Student: The target is a CARD domain-containing protein from Gadus morhua.

Target sequence: LAEEVTVPRELRRIRSEFVKGVSEPAIKGLLDDLWQQKVFSSEEKDYVMAERTKADQARRLIDMVFGKGERASQAMIDSMKKRDQHLCSTLGLMSSPAGVGKLLPLIYF

Starting binder: NKILKKLEKTYKKLKRQYAKSGNSEEAEYVLEILADQNIDIQKVNKKIQKLEKKKNNPKKKKKAKKLKKILIISLKNFKRLLIILFKILKRNSA

Backbone model:
Amino acid sequence: LAEEVTVPRELRRIRSEFVKGVSEPAIKGLLDDLWQQKVFSSEEKDYVMAERTKADQARRLIDMVFGKGERASQAMIDSMKKRDQHLCSTLGLMSSPAGVGKLLPLIYF
Amino acid sequence: NKILKKLEKTYKKLKRQYAKSGNSEEAEYVLEILADQNIDIQKVNKKIQKLEKKKNNPKKKKKAKKLKKILIISLKNFKRLLIILFKILKRNSA
């Protein structure tokens, strides 16, 4: 159906900067979250971690999530917001700065 | 491997359909991922075939079993992306 064939636009948009900016601890945390939520199996976690470099691990992670569909993509984005708020802000993934608004307006000039 | 050959046929068919349909950023993105994964799948399959020639070596047999698990994951991923590409091309050509 039309909604089921919608390419996860957010993951396509952010792929390059995610690969460049994600930390190794964030990758491990994302994998743990996705495993706990049944998005990834234990074997799929291992498959991602089998890449030698952080960048290759990040590429494999985001591409596998993309192939799993919109629910998996949202789960990844939600996990990123929890684990690396600064990267999410840079990528334009934060829905609102309201949670930090009292302090951020003083800083945000 | 019967599953691998079936998926390769589907991949080639969808690449031809993309070439005829032309200009879709969504399909192009999926095809880039598929191309990378196809290369990895072929490398892993060749490694398994080489290791299976040495059937009486327990170390090689264990390594082949590990690589077969990797291949299964890779093929499932590849299939999911093929389904996505098929749906994109069907939607665009309807």
């Amino acid at each position: 159906l039309a909604e089921e064939v919608t390419v996860p636009r957010e993951l396509r948009r952010i792929r390059s900067e995610f690969v460049k900016g994600v930390s190794e601890p964030a990758i491990k945390g994302l994998l743990d979250d996705l495993w706990q939520q049944k998005v990834f199996s234990s074997e799929e976690k291992d498959y991602v971690m089998a890449e030698r470099t952080k960048a290759d691990q990040a590429r494999r992670l985001i591409d596998m999530v993309f192939g799993k569909g919109e629910r998996a993509s949202q789960a990844m984005i939600d996990s990123m917001k929890k684990r690396d708020q600064h990267l999410c802000s840079t990528l334009g993934l934060m829905s609102s700065p309201a949670g930090v608004g009292k302090l951020l307006p003083l800083i945000y000039f | 491997n019967k599953i691998l050959k079936k998926l390769e046929k589907t991949y080639k068919k969808l690449k031809r359909q993309y070439a005829k349909s032309g200009n879709s950023e969504e399909a192009e993105y999926v095809l880039e991922i598929l191309a990378d994964q196809n290369i990895d799948i072929q490398k892993v399959n060749k490694k398994i075939q080489k290791l299976e020639k040495k059937k009486n070596n327990p170390k090689k047999k264990k390594k082949a079993k590990k690589l077969k698990k990797i291949l299964i994951i890779s093929l499932k991923n590849f299939k999911r992306l093929l389904i996505i590409l098929f749906k994109i091309l069907k939607r665009n050509s309807a």

All structures here are computed rather than measured, so every effect on binding is a prediction.

Is it true that Arg80→Phe in the binder would leave binding unaffected?

Tutor: No, predicted binding drops sharply. Arg80, on binder helix 3, forms a salt bridge with target Glu44 and lies against Gly67 and Lys68, despite sharing the lysine's charge. Phenylalanine gives no reliable bound arrangement, perhaps because it cannot form that bridge.

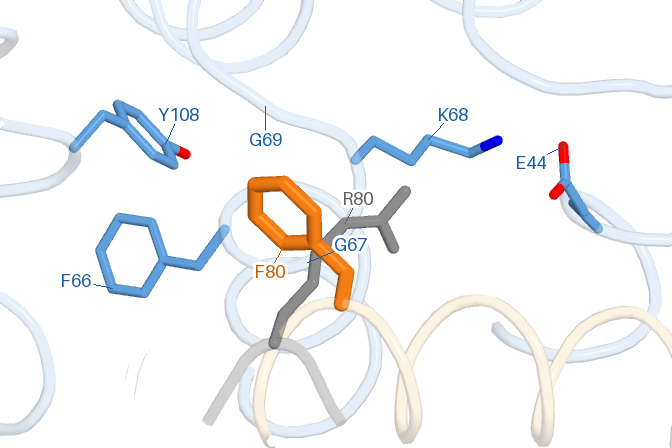
Arg80→Phe near target Glu44, Gly67 and Lys68, with the old side chain gray, the new one orange and target residues blue. The close-ups each come from a single predicted structure, whose polar contacts are dashed; the text counts only contacts that most of the models share.

Student: Were the binder to carry Tyr29→Arg, how would it fare against the starting design?

Tutor: Likely far worse. Tyr29, on helix 2, rests against target Arg12, Arg15 and Phe66. With arginine, the binder's placement becomes uncertain. A positive charge beside two target arginines plausibly repels them.

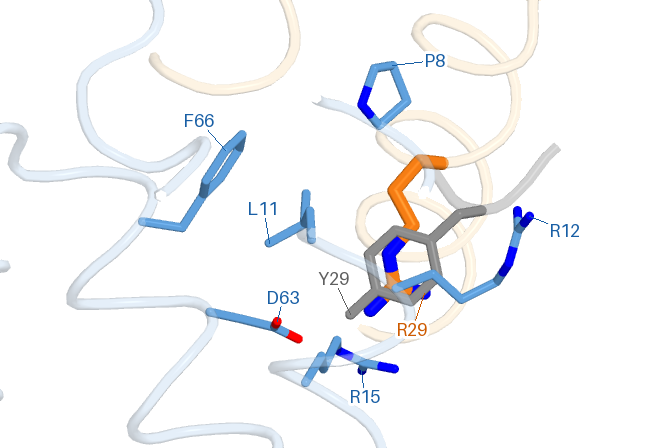
Tyr29→Arg with target Arg12, Arg15 and Phe66.

Student: Give me a call on Ile33→Leu: keep, cut, or indifferent?

Tutor: Keep; predicted binding improves greatly, and this becomes the working design. Both side chains touch target Asp63 and Phe66 from helix 2, but binder Gln37 now gains a hydrogen bond to target Tyr47. Leucine branches farther from the backbone and favors helices more, which may seat this helix better.

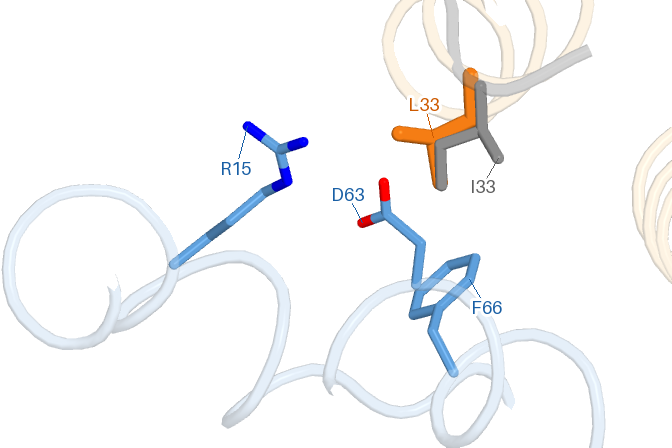
Ile33→Leu with target Arg15, Asp63 and Phe66.

Student: Is it true that Ser74→Ala would leave binding unaffected?

Tutor: Yes, it is predicted to be essentially unaffected. On helix 3, serine's hydrogen bond to target Tyr47 gives way to a nonpolar contact with the same residue, so the hydroxyl seems dispensable. The working design retains serine.

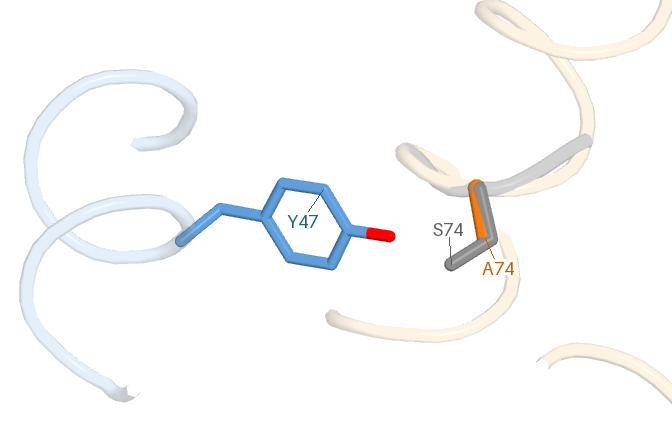
Ser74→Ala beside target Tyr47.

Student: How would a binder carrying Arg80→Tyr compare with the working design?

Tutor: Likely much worse. Tyrosine still touches target Gly67 but loses the Glu44 salt bridge and the Lys68 contact. The binder shifts, and its Lys87 leaves target Val5. With both aromatic replacements faring badly, arginine's charge and reach appear important.

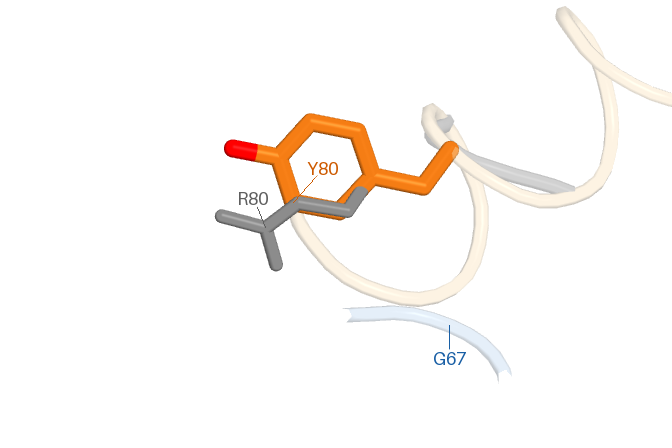
Arg80→Tyr beside target Gly67, with the old binder overlaid on the new pose.

Student: What is your call on Gln37→Gly: keep, cut, or indifferent?

Tutor: Cut; modelled binding is far weaker. This helix 2 position loses its hydrogen bond to target Tyr47 and makes no lasting contact instead. Binder Lys87 and Ile88 also part from target Val5 and Val7, respectively. Glycine may loosen the helix as well, so the hydrogen bond need not explain everything.

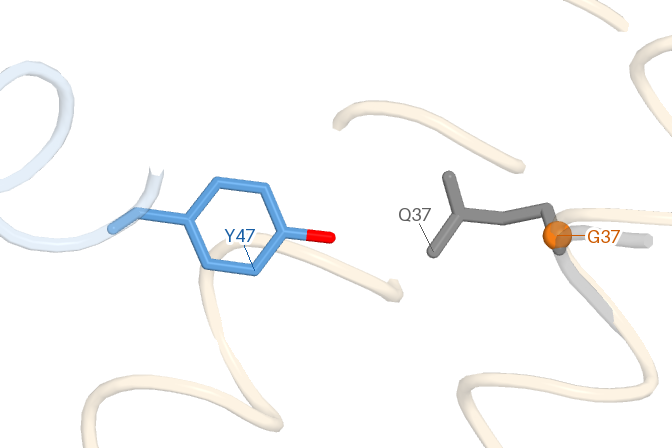
Gln37→Gly beside target Tyr47.

Student: Would Ile73→Lys leave binding unchanged?

Tutor: No, expected binding falls steeply. Ile73, on helix 3, sits against target Glu43, Glu44 and Tyr47, and the lysine design has no dependable docking. Those glutamates might seem to invite a positive charge, but the spot probably prefers nonpolar contact with their carbon portions and the tyrosine ring.

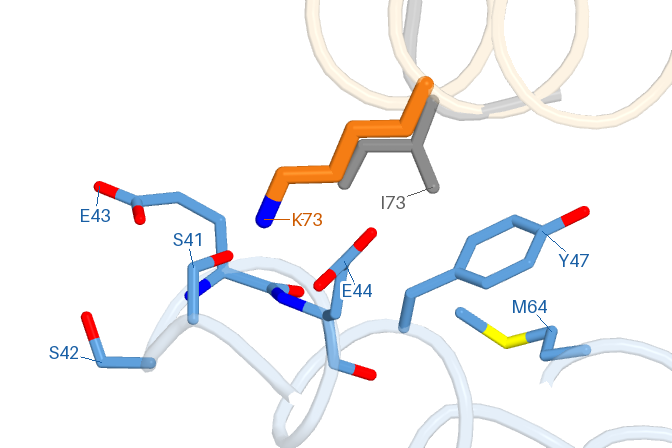
Ile73→Lys, overlaid on the earlier design's pose, with target Glu43, Glu44 and Tyr47.

Student: Were the binder to carry Glu26→Leu, how would it fare?

Tutor: Likely worse than the working design. Glu26, on helix 2, touches target Val7, whereas leucine touches Val5. Binder Lys87 and Ile88 lose their contacts with those valines, so the added hydrophobicity seems to disturb the fit along this target loop.

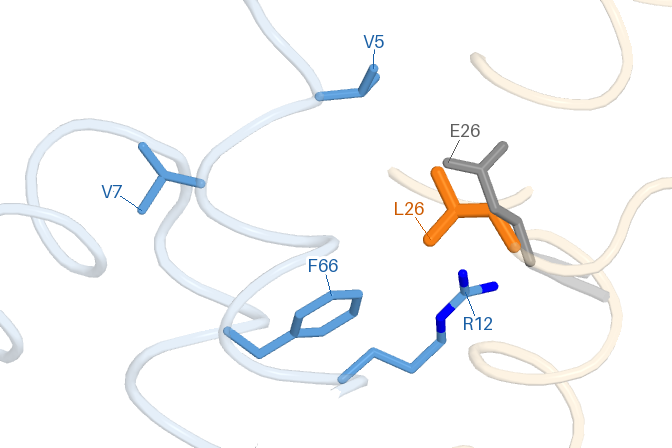
Glu26→Leu with target Val5 and Val7.

Student: Keep, cut, or indifferent on Tyr29→Phe?

Tutor: Cut; predicted binding worsens. The ring still meets target Arg12, Arg15 and Phe66, but binder Gln37 loses its hydrogen bond to target Tyr47, and binder Ile88 leaves target Val7. The hydroxyl may suit the polar surroundings, though the local contacts don't show why it matters.

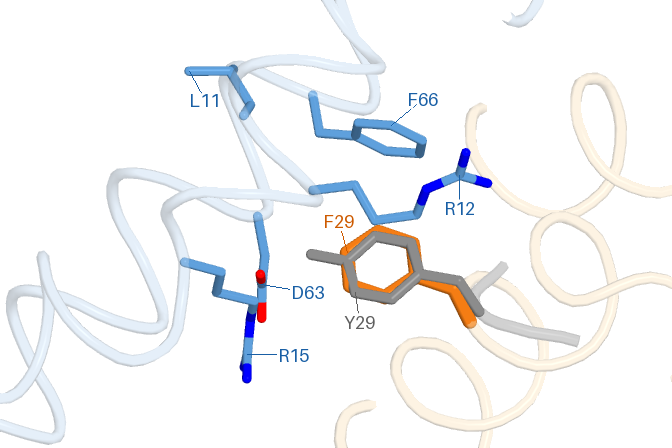
Tyr29→Phe with target Arg12, Arg15 and Phe66.

Student: Is it true that Leu33→Glu would make no difference to binding?

Tutor: No, computed binding drops a long way. Leucine lies against target Asp63 and Phe66, while glutamate leaves the complex poorly defined. It presumably brings a negative charge too near the aspartate and deprives the ring of a nonpolar partner.

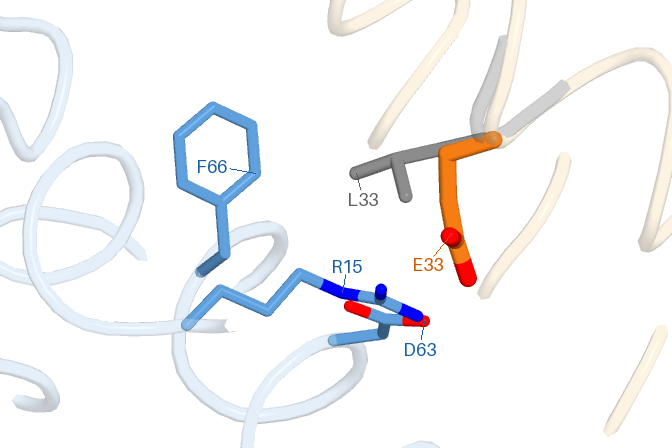
Leu33→Glu, overlaid on the earlier design's pose, with target Arg15, Asp63 and Phe66.

Student: How would the binder fare with Glu25→Asp?

Tutor: Likely on par with the working design, which retains glutamate. On helix 2, a salt bridge to target Arg12 is replaced by a backbone hydrogen bond with that residue. This particular bridge appears replaceable.

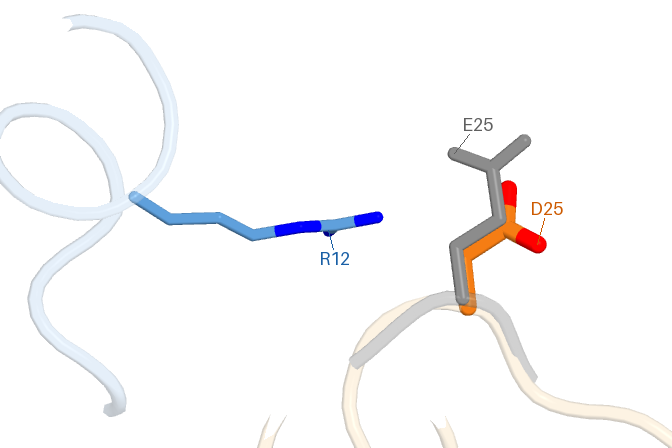
Glu25→Asp beside target Arg12.

Student: Give me a call on Leu33→Tyr.

Tutor: Cut; predicted binding is much weaker. Where leucine fits against target Asp63 and Phe66, tyrosine yields no trustworthy placement. Its ring is probably too bulky. Taken with isoleucine and glutamate, this suggests the position is selective about shape as well as polarity.

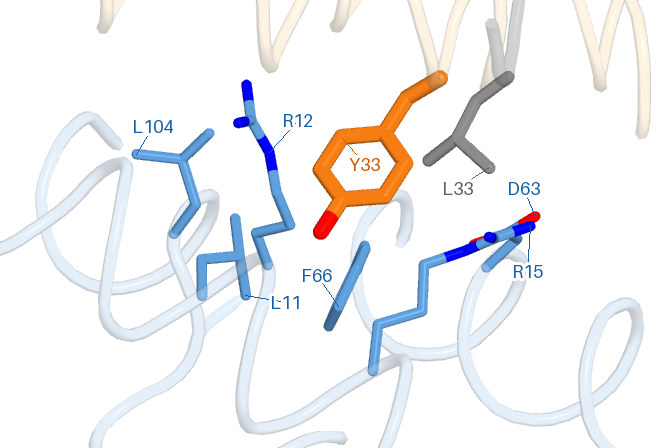
Leu33→Tyr with target Arg15, Asp63 and Phe66.

Student: Would Ile84→Val leave binding unaffected?

Tutor: Yes, essentially, in the prediction. Ile84, on helix 3, rests on target Gly67, which the shorter valine only grazes. Binder Ile73 loses contact with target Glu44, while binder Asp40 is no longer close to the like-charged target Glu51. These effects may offset each other. Ile84 stays.

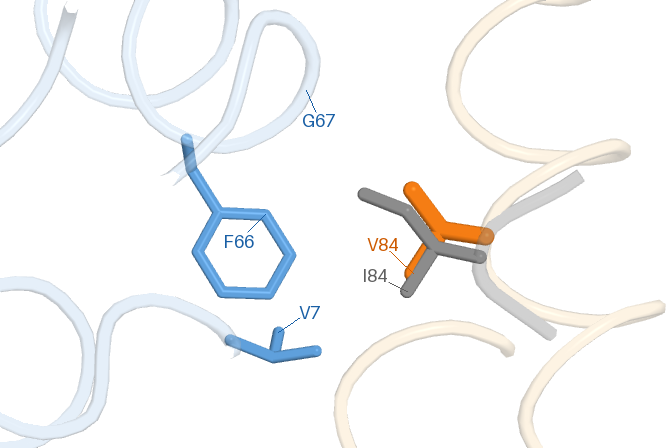
Ile84→Val with target Val7, Phe66 and Gly67.

Student: Were the binder to carry Ile73→Val, how would it compare?

Tutor: Likely better, and it joins Leu33 in the working design. Valine touches the same target residues, Glu43, Glu44 and Tyr47, so the contacts alone don't explain the gain. A smaller side chain that remains nonpolar may fit more comfortably, which also agrees with lysine's poor result.

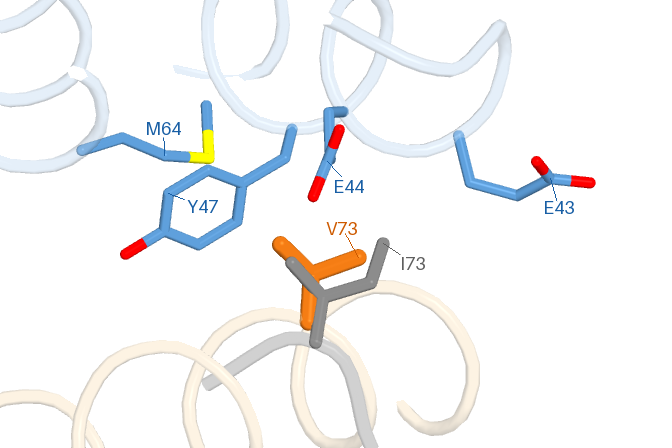
Ile73→Val with target Glu43, Glu44 and Tyr47.

Student: And Ile70→Tyr: keep, cut, or indifferent?

Tutor: Indifferent; predicted binding is flat. Either side chain reaches from helix 3 to target Tyr47 and Ala50. There seems to be room for a ring but no benefit from it, so isoleucine remains.

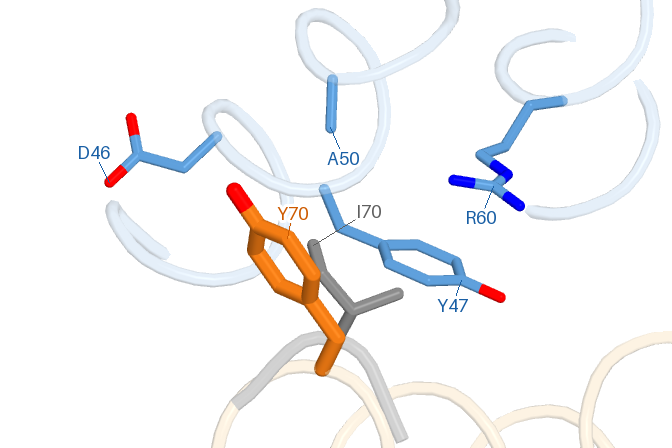
Ile70→Tyr with target Tyr47 and Ala50.

Student: Is it true that Asn77→Gln would leave binding unaffected?

Tutor: Yes, modelled binding is about the same. This helix 3 position keeps its contact with target Met64, and the longer glutamine adds a hydrogen bond to the backbone of target Asp63. Binder Ser74 also settles against target Tyr47. The cost of ordering a longer side chain may cancel these additions. Asn77 stays.

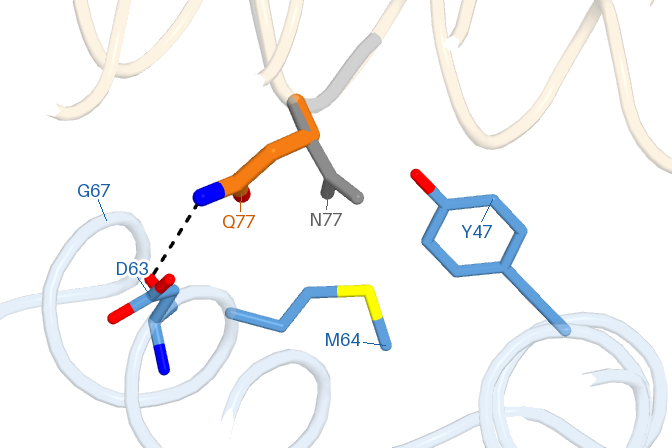
Asn77→Gln with target Tyr47, Asp63 and Met64.

Student: With Val73 now in the binder, how would Tyr29→Phe fare?

Tutor: Likely worse again, so tyrosine stays. Phenylalanine keeps target Arg12, Arg15 and Phe66 as partners and adds Val7, whose backbone also gains a hydrogen bond with binder Glu26. However, binder Val30 and Leu81 leave target Phe66, and binder Gln37 loses its bond to target Tyr47. That bond disappears in both Phe29 designs, suggesting the hydroxyl helps position helix 2.

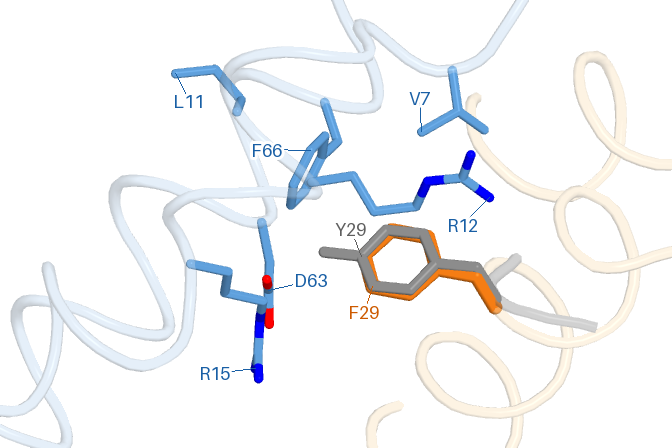
Tyr29→Phe with target Val7, Arg12, Arg15 and Phe66.

Student: Which design is best overall?

Tutor: The one carrying Ile33→Leu and Ile73→Val. It is predicted to bind far better than the start, with a confidently modelled interface.

Its sequence is: NKILKKLEKTYKKLKRQYAKSGNSEEAEYVLELLADQNIDIQKVNKKIQKLEKKKNNPKKKKKAKKLKKILIVSLKNFKRLLIILFKILKRNSA

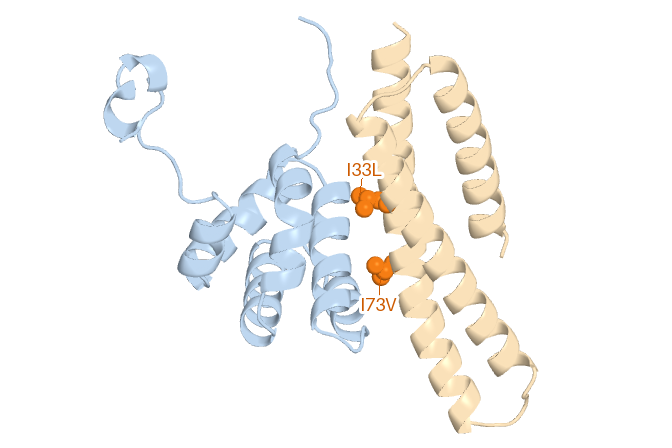
The whole final complex, with the target pale blue, the binder pale orange, and the Ile33→Leu and Ile73→Val side chains as orange spheres.

Student: So what does this target want from a binder?

Tutor: The predictions favor two helices that fit closely around target Phe66 and Tyr47. Binder Tyr29, Val30, Leu33 and Leu81 gather around Phe66. Position 29 does best with tyrosine, hydroxyl included, lying against target Arg12 and Arg15, and position 33 with leucine's particular nonpolar shape. At target Tyr47, they favor a hydrogen bond from binder Gln37 and a small nonpolar residue at 73. Binder Arg80 supplies a long, positive side chain for target Glu44, while binder Glu26, Lys87 and Ile88 cover the target loop bearing Val5 and Val7.

Binder positions 25, 70, 74, 77 and 84 each tolerate the one substitution tried, without gain. The predictions disfavor aromatic rings at 80, arginine or phenylalanine at 29, an acid or bulky ring at 33, lysine at 73, glycine at 37 and leucine at 26. Both predicted gains come from modestly reshaping nonpolar side chains that already touch the target.